User: The target is archaeal ribonuclease P protein component 2: MKTILPTLKERNRYLVYEVKENGKCTLNEIRQEMKRAMLQFLGEFEYAKANVLILDDFKKNRGIIKVGHKHVDKVKVALMFIKKFIVETKGVSGTLKKARIKFIGG
The starting minibinder is: SEKEEKEALNRVTVKLHLGMLEEAKRKGADPKIVKLRSINILKVAMDVAGDNKKERKQVDKAMKAVKAGDFDKVIELLRDFLNQ

A model of the two together, with the target as the first chain:
């Protein structure tokens, strides 16, 4: 008998984002605005299930968001609604190591 | 199904962001901002198109219009994309 299929477990994805056209927001304000946008778009229940974590990695206006694989598409969409600055999604990786390569490389 | 939900999400996303793009352009937003937002919308539209050759050609045309700075054409092409 096979064990429960992997689809019953949350898998994480690592979304590399870049902030553009930021006028005057500090890093903390950028992170708070991204959290606000994700919460607003997903709603409190789905946002809690998504296990979103904005990682401390931030360099050259790029950062990394850890999120459950079932919710990554909605997170990408949520970030598009932000008006204070523009968030460009650079890529999504299955491991933090690959995300950090894309985060640095570009 | 999960695939159908993702496609529905993405189509609604294109529709809503097209409205935001139209409003930004009407208000005289910086062309650089309009361009960046258009690129984000078109990445989602390409996911909607998937392997559909007609829709992929529509998105490709819209991307060429973005690169040419013809944002009226981008809006027209996205409206056509959504209405088929």
């Amino acid at each position: 008998m096979k064990t429960i299929l992997p689809t019953l477990k949350e898998r994480n994805r690592y979304l590399v984002y870049e902030v553009k056209e930021n006028g005057k927001c500090t890093l903390n304000e950028i992170r708070q605005e991204m959290k606000r946008a994700m919460l607003q778009f997903l709603g409190e229940f789905e946002y809690a299930k998504a296990n979103v974590l904005i990682l401390d990695d931030f360099k050259k206006n790029r950062g990394i968001i850890k999120v459950g694989h079932k919710h990554v598409d909605k997170v990408k969409v949520a970030l598009m609604f932000i008006k204070k600055f523009i968030v460009e999604t650079k890529g999504v990786s299955g491991t933090l190591k690959k995300a950090r390569i894309k985060f640095i490389g570009g | 199904s999960e695939k159908e939900e993702k496609e529905a999400l993405n189509r609604v996303t294109v529709k809503l962001h097209l409205g935001m793009l139209e409003e930004a352009k009407r208000k005289g937003a910086d062309p650089k901002i309009v361009k960046l937002r258009s690129i984000n919308i078109l990445k989602v539209a390409m996911d909607v198109a998937g392997d559909n050759k007609k829709e992929r050609k529509q998105v490709d045309k819209a991307m060429k219009a973005v690169k040419a700075g013809d944002f009226d054409k981008v809006i027209e092409l996205l409206r056509d994309f959504l209405n088929q």
Where do they meet?

Advisor: Binder helices 1 and 2 cover a hydrophobic patch formed by target F41, V77, M80 and F81, and reach the strand holding target I86, V87 and E88. Charged target residues, including E21 and D73, border the site. All structures and affinity changes here are computed, not measured.

User: What do the binder mutations M20->F, K32->R and K43->E do?

Advisor: Predicted affinity is lower, and no reliable pose emerges. Originally, M20 touches target F81 and K83, while K32 and K43 form salt bridges with target E21 and E88. Reversing the charge at 43 may cause repulsion, but that mutation isn't tested alone.

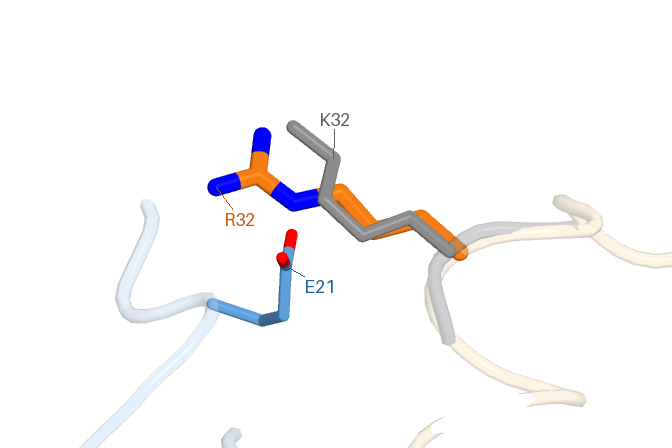
K32->R beside target E21, with the old side chain gray, the new orange and the target blue. Here and below, any dashes link polar atoms that lie close in one sampled model; the description keeps to bonds found in a majority of the models.

User: What about I33->M, L36->I and V48->S?

Advisor: Predicted affinity is much higher, making this variant the running best. M33 keeps target E21 and I86, I36 retains only I86, and position 48 has no steady contact either way. Elsewhere, binder V12, N40 and I41 gain target F41, E88 and M80 respectively, while H17 loses its hold. The helices may settle more favorably.

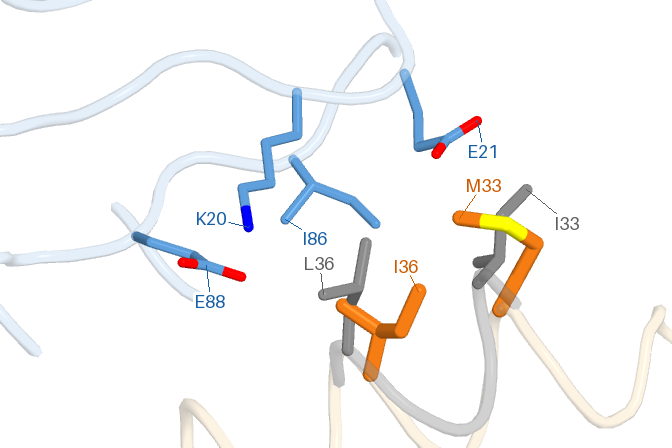
L36->I and I33->M with target K20, E21, I86 and E88.

User: And L9->Y with R37->K?

Advisor: Predicted affinity falls sharply, leaving the pose uncertain. L9 normally nestles among target F41, D73, K74 and V77, and R37 hydrogen-bonds to the backbone of target I82 and K83. Tyrosine may be too bulky, or lysine unable to replace arginine's spread of hydrogen bonds.

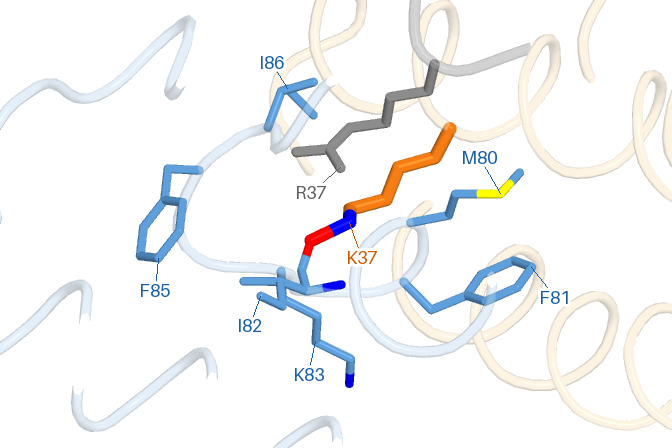
R37->K near target I82, K83 and I86.

User: What does V74->A do?

Advisor: It raises predicted affinity and is carried forward. Neither side chain at this helix 4 position steadily touches the target, and binder D47 loses a salt bridge with target K76, so the contacts don't explain the gain.

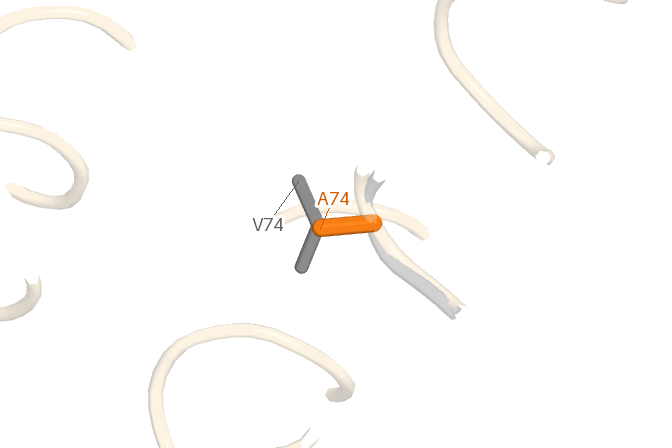
V74->A, with no target residue close enough to draw.

User: And I75->M next door?

Advisor: Predicted affinity is much lower. Neither residue has a steady target contact, suggesting an indirect effect. Binder V12 and L16 lose target F41, although K6 and H17 gain contacts with target D73 and M80.

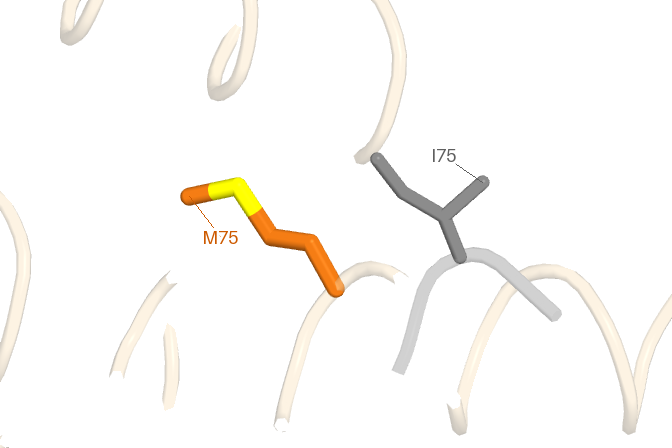
I75->M, with no target residue nearby.

User: How about L9->A, H17->R and I36->L?

Advisor: This variant has far lower predicted affinity and no dependable pose. H17 only grazes target F81 beforehand, and I36 rests on target I86. Alanine may leave the space around L9 underfilled, though its share is unknown.

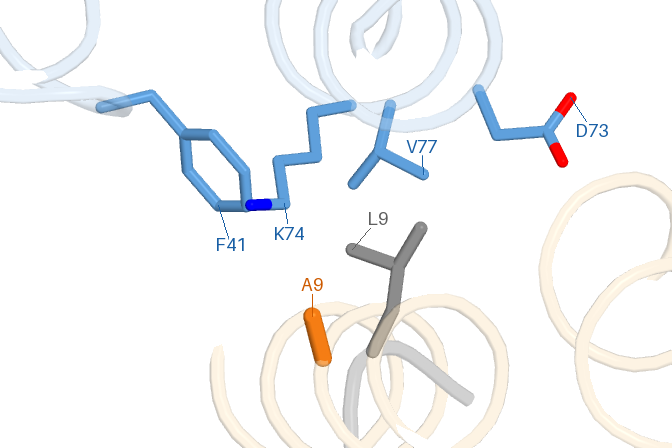
L9->A laid onto the earlier pose, among target F41, D73, K74 and V77.

User: What happens with T13->M, N40->K and D47->M?

Advisor: Predicted affinity drops. M13 adds target M80 and F81 to its V77 contact, while M47 loses a faint touch on target K76. K40 turns a contact with target E88 into a salt bridge but approaches target K20, whose like charge may offset the gains.

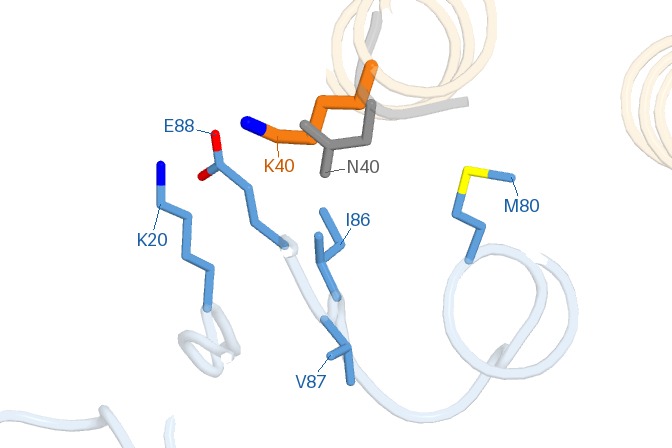
N40->K with target K20, I86 and E88.

User: And M33->L, R37->E and I41->V?

Advisor: Predicted affinity is far lower, with no trustworthy pose. In the running best, M33 lies against target E21 and I86, and I41 against target M80 and F81. Glutamate cannot donate R37's hydrogen bonds to the target backbone, one plausible cause.

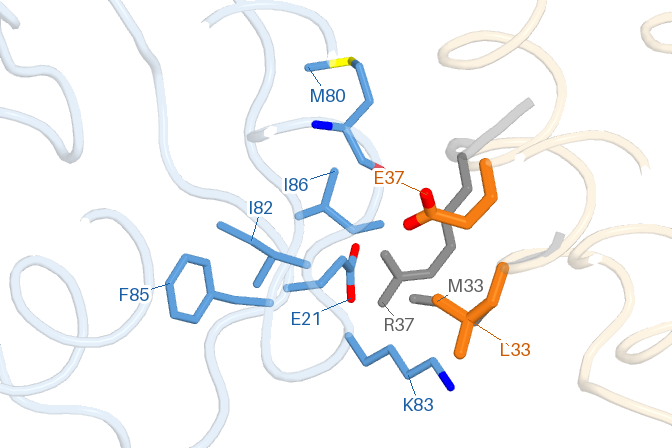
R37->E and M33->L laid onto the earlier pose, near target E21, I82, K83 and I86.

User: What about L9->H, L16->M and N40->D?

Advisor: They lower predicted affinity greatly, and the pose is unresolved. Both leucines normally touch target F41, and N40 touches target E88. Histidine may be too polar for its surroundings, and aspartate may repel that glutamate.

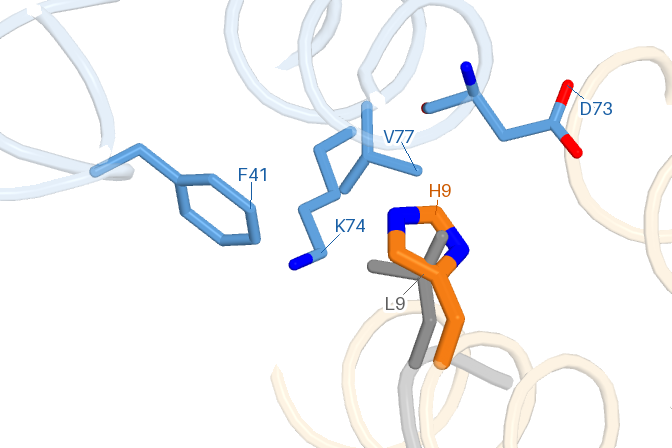
L9->H laid onto the earlier pose, among target F41, D73, K74 and V77.

User: And V12->H with I41->L?

Advisor: Predicted affinity falls steeply. Position 12 still meets target F41, and position 41 still meets target M80 and F81. Polarity or shape may matter, but the contacts alone give no explanation.

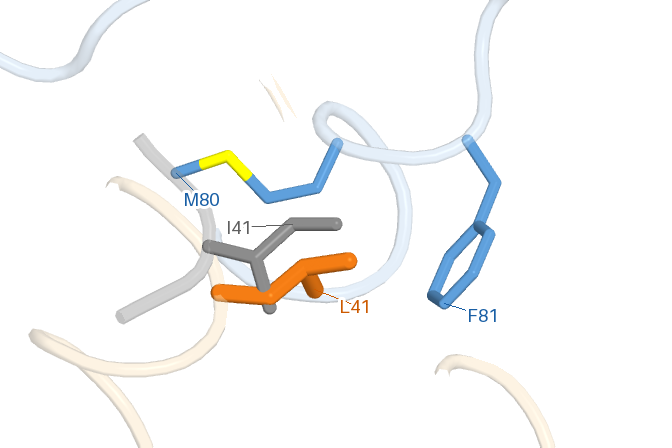
I41->L beside target M80 and F81.

User: What do I36->L and S48->V do?

Advisor: Predicted affinity is higher, so both reversions to starting residues join the running best. L36 keeps target I86, and V48 reaches target D73, which serine does not. Binder V44 gains target V77, while K6 and D47 form salt bridges with target D73 and K76, suggesting a snugger fit along that target helix.

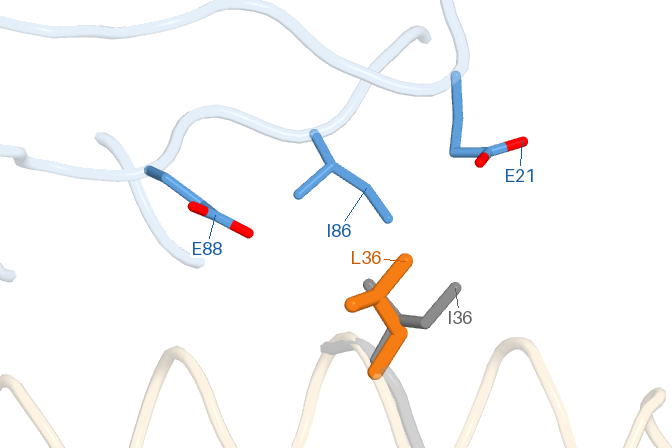
I36->L with target E21, I86 and E88.

User: How about K6->H and L16->M?

Advisor: Predicted affinity is about the same, and the running best stays. M16 covers target F41 and F81 as leucine does. H6 merely brushes target D73, so the lost salt bridge may matter little.

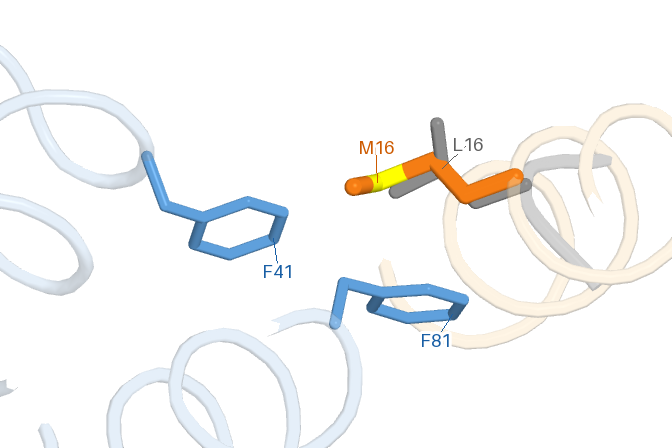
L16->M beside target F41 and F81.

User: And M33->E, I75->M and N83->S?

Advisor: Much lower predicted affinity follows. E33 keeps target I86 but loses target E21, perhaps through repulsion, and binder N40 loses packing against target M80 and E88. Neither helix 4 position steadily contacts the target, though I75->M alone is already costly in an earlier variant.

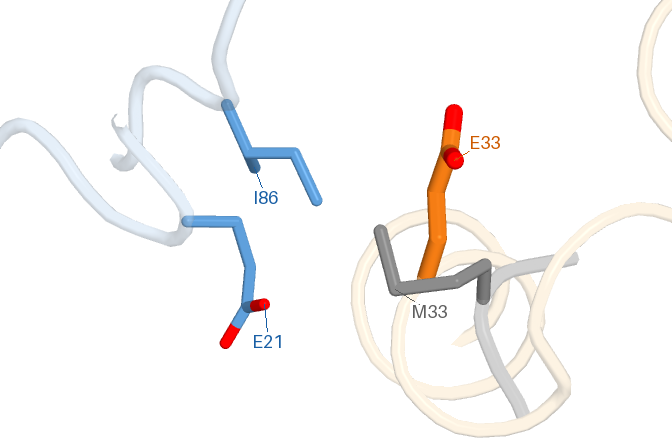
M33->E with target E21 and I86.

User: What does L36->M do?

Advisor: Predicted affinity hardly changes, so leucine stays. Methionine keeps target I86 and adds E21, and binder E5 gains a salt bridge with target K74. Extra contacts need not improve a design.

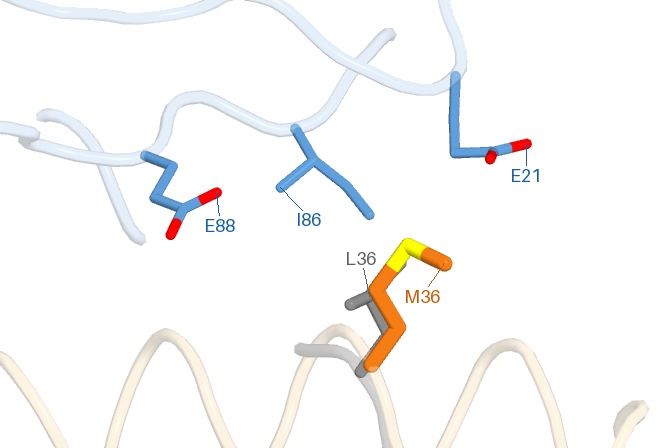
L36->M with target E21, I86 and E88.

User: And L9->P with L16->K?

Advisor: Predicted affinity plunges, and no convincing pose remains. Both helix 1 leucines normally cover the hydrophobic patch. Proline lacks the backbone hydrogen a helix uses and may distort it; lysine's part can't be separated.

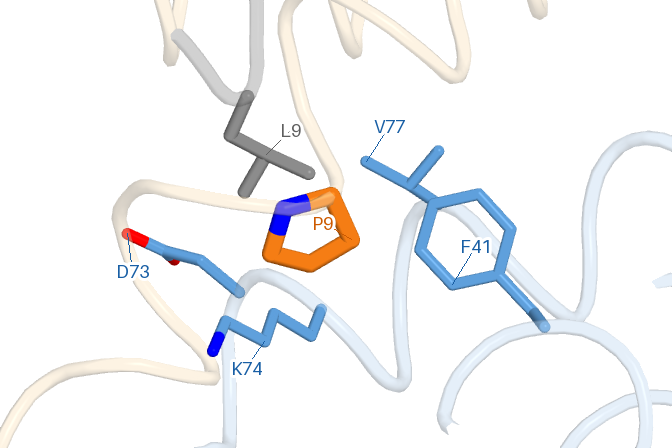
L9->P laid onto the earlier pose, among target F41, D73, K74 and V77.

User: What about N40->H, I41->Q and V44->Q?

Advisor: Predicted affinity is much lower. H40 preserves the hydrogen bond to target V87's backbone but loses target M80. Q41 loses target F81 and Q44 loses target V77, suggesting that polar amides suit this greasy surface poorly.

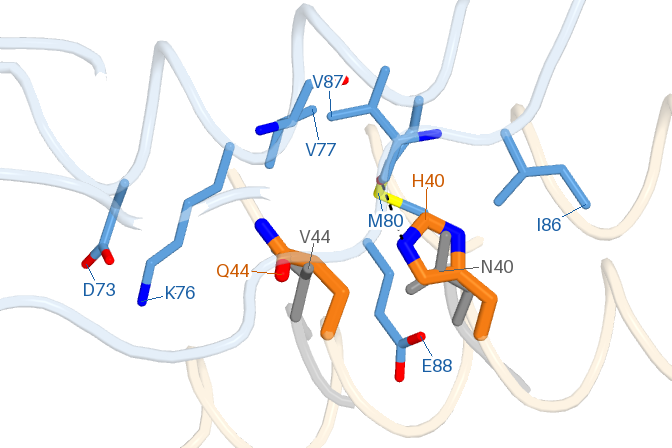
N40->H and V44->Q with target K76, V77, M80, V87 and E88.

User: And R37->L alone?

Advisor: Predicted affinity drops heavily, without a reliable pose. Leucine could still lean on target I86, but its side chain cannot hydrogen-bond to target I82 and K83. This supports a role for arginine's particular reach and bonding, consistent with the lysine and glutamate variants.

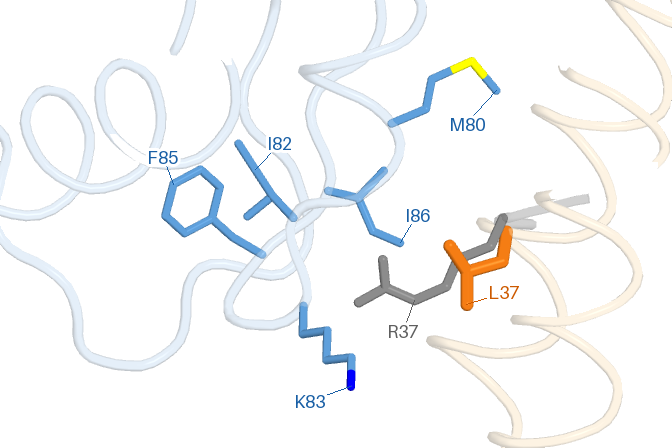
R37->L near target I82, K83 and I86.

User: What does L16->R do?

Advisor: Predicted affinity is essentially unchanged, and the mutation isn't kept. Arginine touches target F41 and F81 as leucine does, perhaps through the nonpolar stretch of its long side chain.

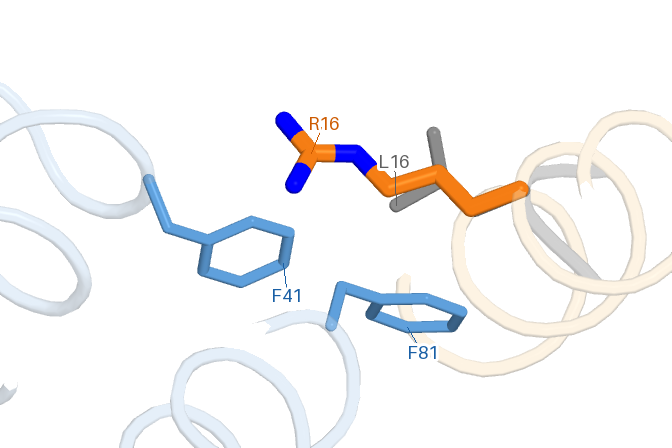
L16->R beside target F41 and F81.

User: Which design is best overall?

Advisor: The best design is: SEKEEKEALNRVTVKLHLGMLEEAKRKGADPKMVKLRSINILKVAMDVAGDNKKERKQVDKAMKAVKAGDFDKAIELLRDFLNQ
It differs from the start only by I33->M and V74->A, yet has much higher predicted affinity and a confidently modelled interface.

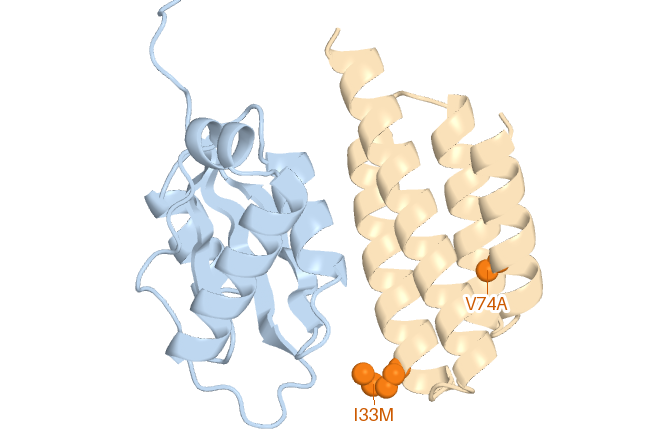
The final complex, with the target pale blue, the binder pale orange and the changed side chains as orange spheres.

User: What does this target want from a binder?

Advisor: The predictions favor hydrophobic cover for target F41, V77, M80 and F81, supplied by binder L9, V12, I41 and V44, although the evidence comes from combined mutations. They also favor arginine at 37, bonding to the target's loop backbone, methionine at 33 against target E21 and I86, and neutral asparagine at 40 beside the target strand. Binder V48 and D47 extend the interface to target D73 and K76.

Position 16 tolerates methionine or arginine, and 36 tolerates methionine. Away from the interface, binder A74 and I75 are preferred. The predictions argue against replacing R37 and, less directly, against replacing L9, putting acids at 33, 40 or 43, or placing polar side chains at 12, 41 or 44.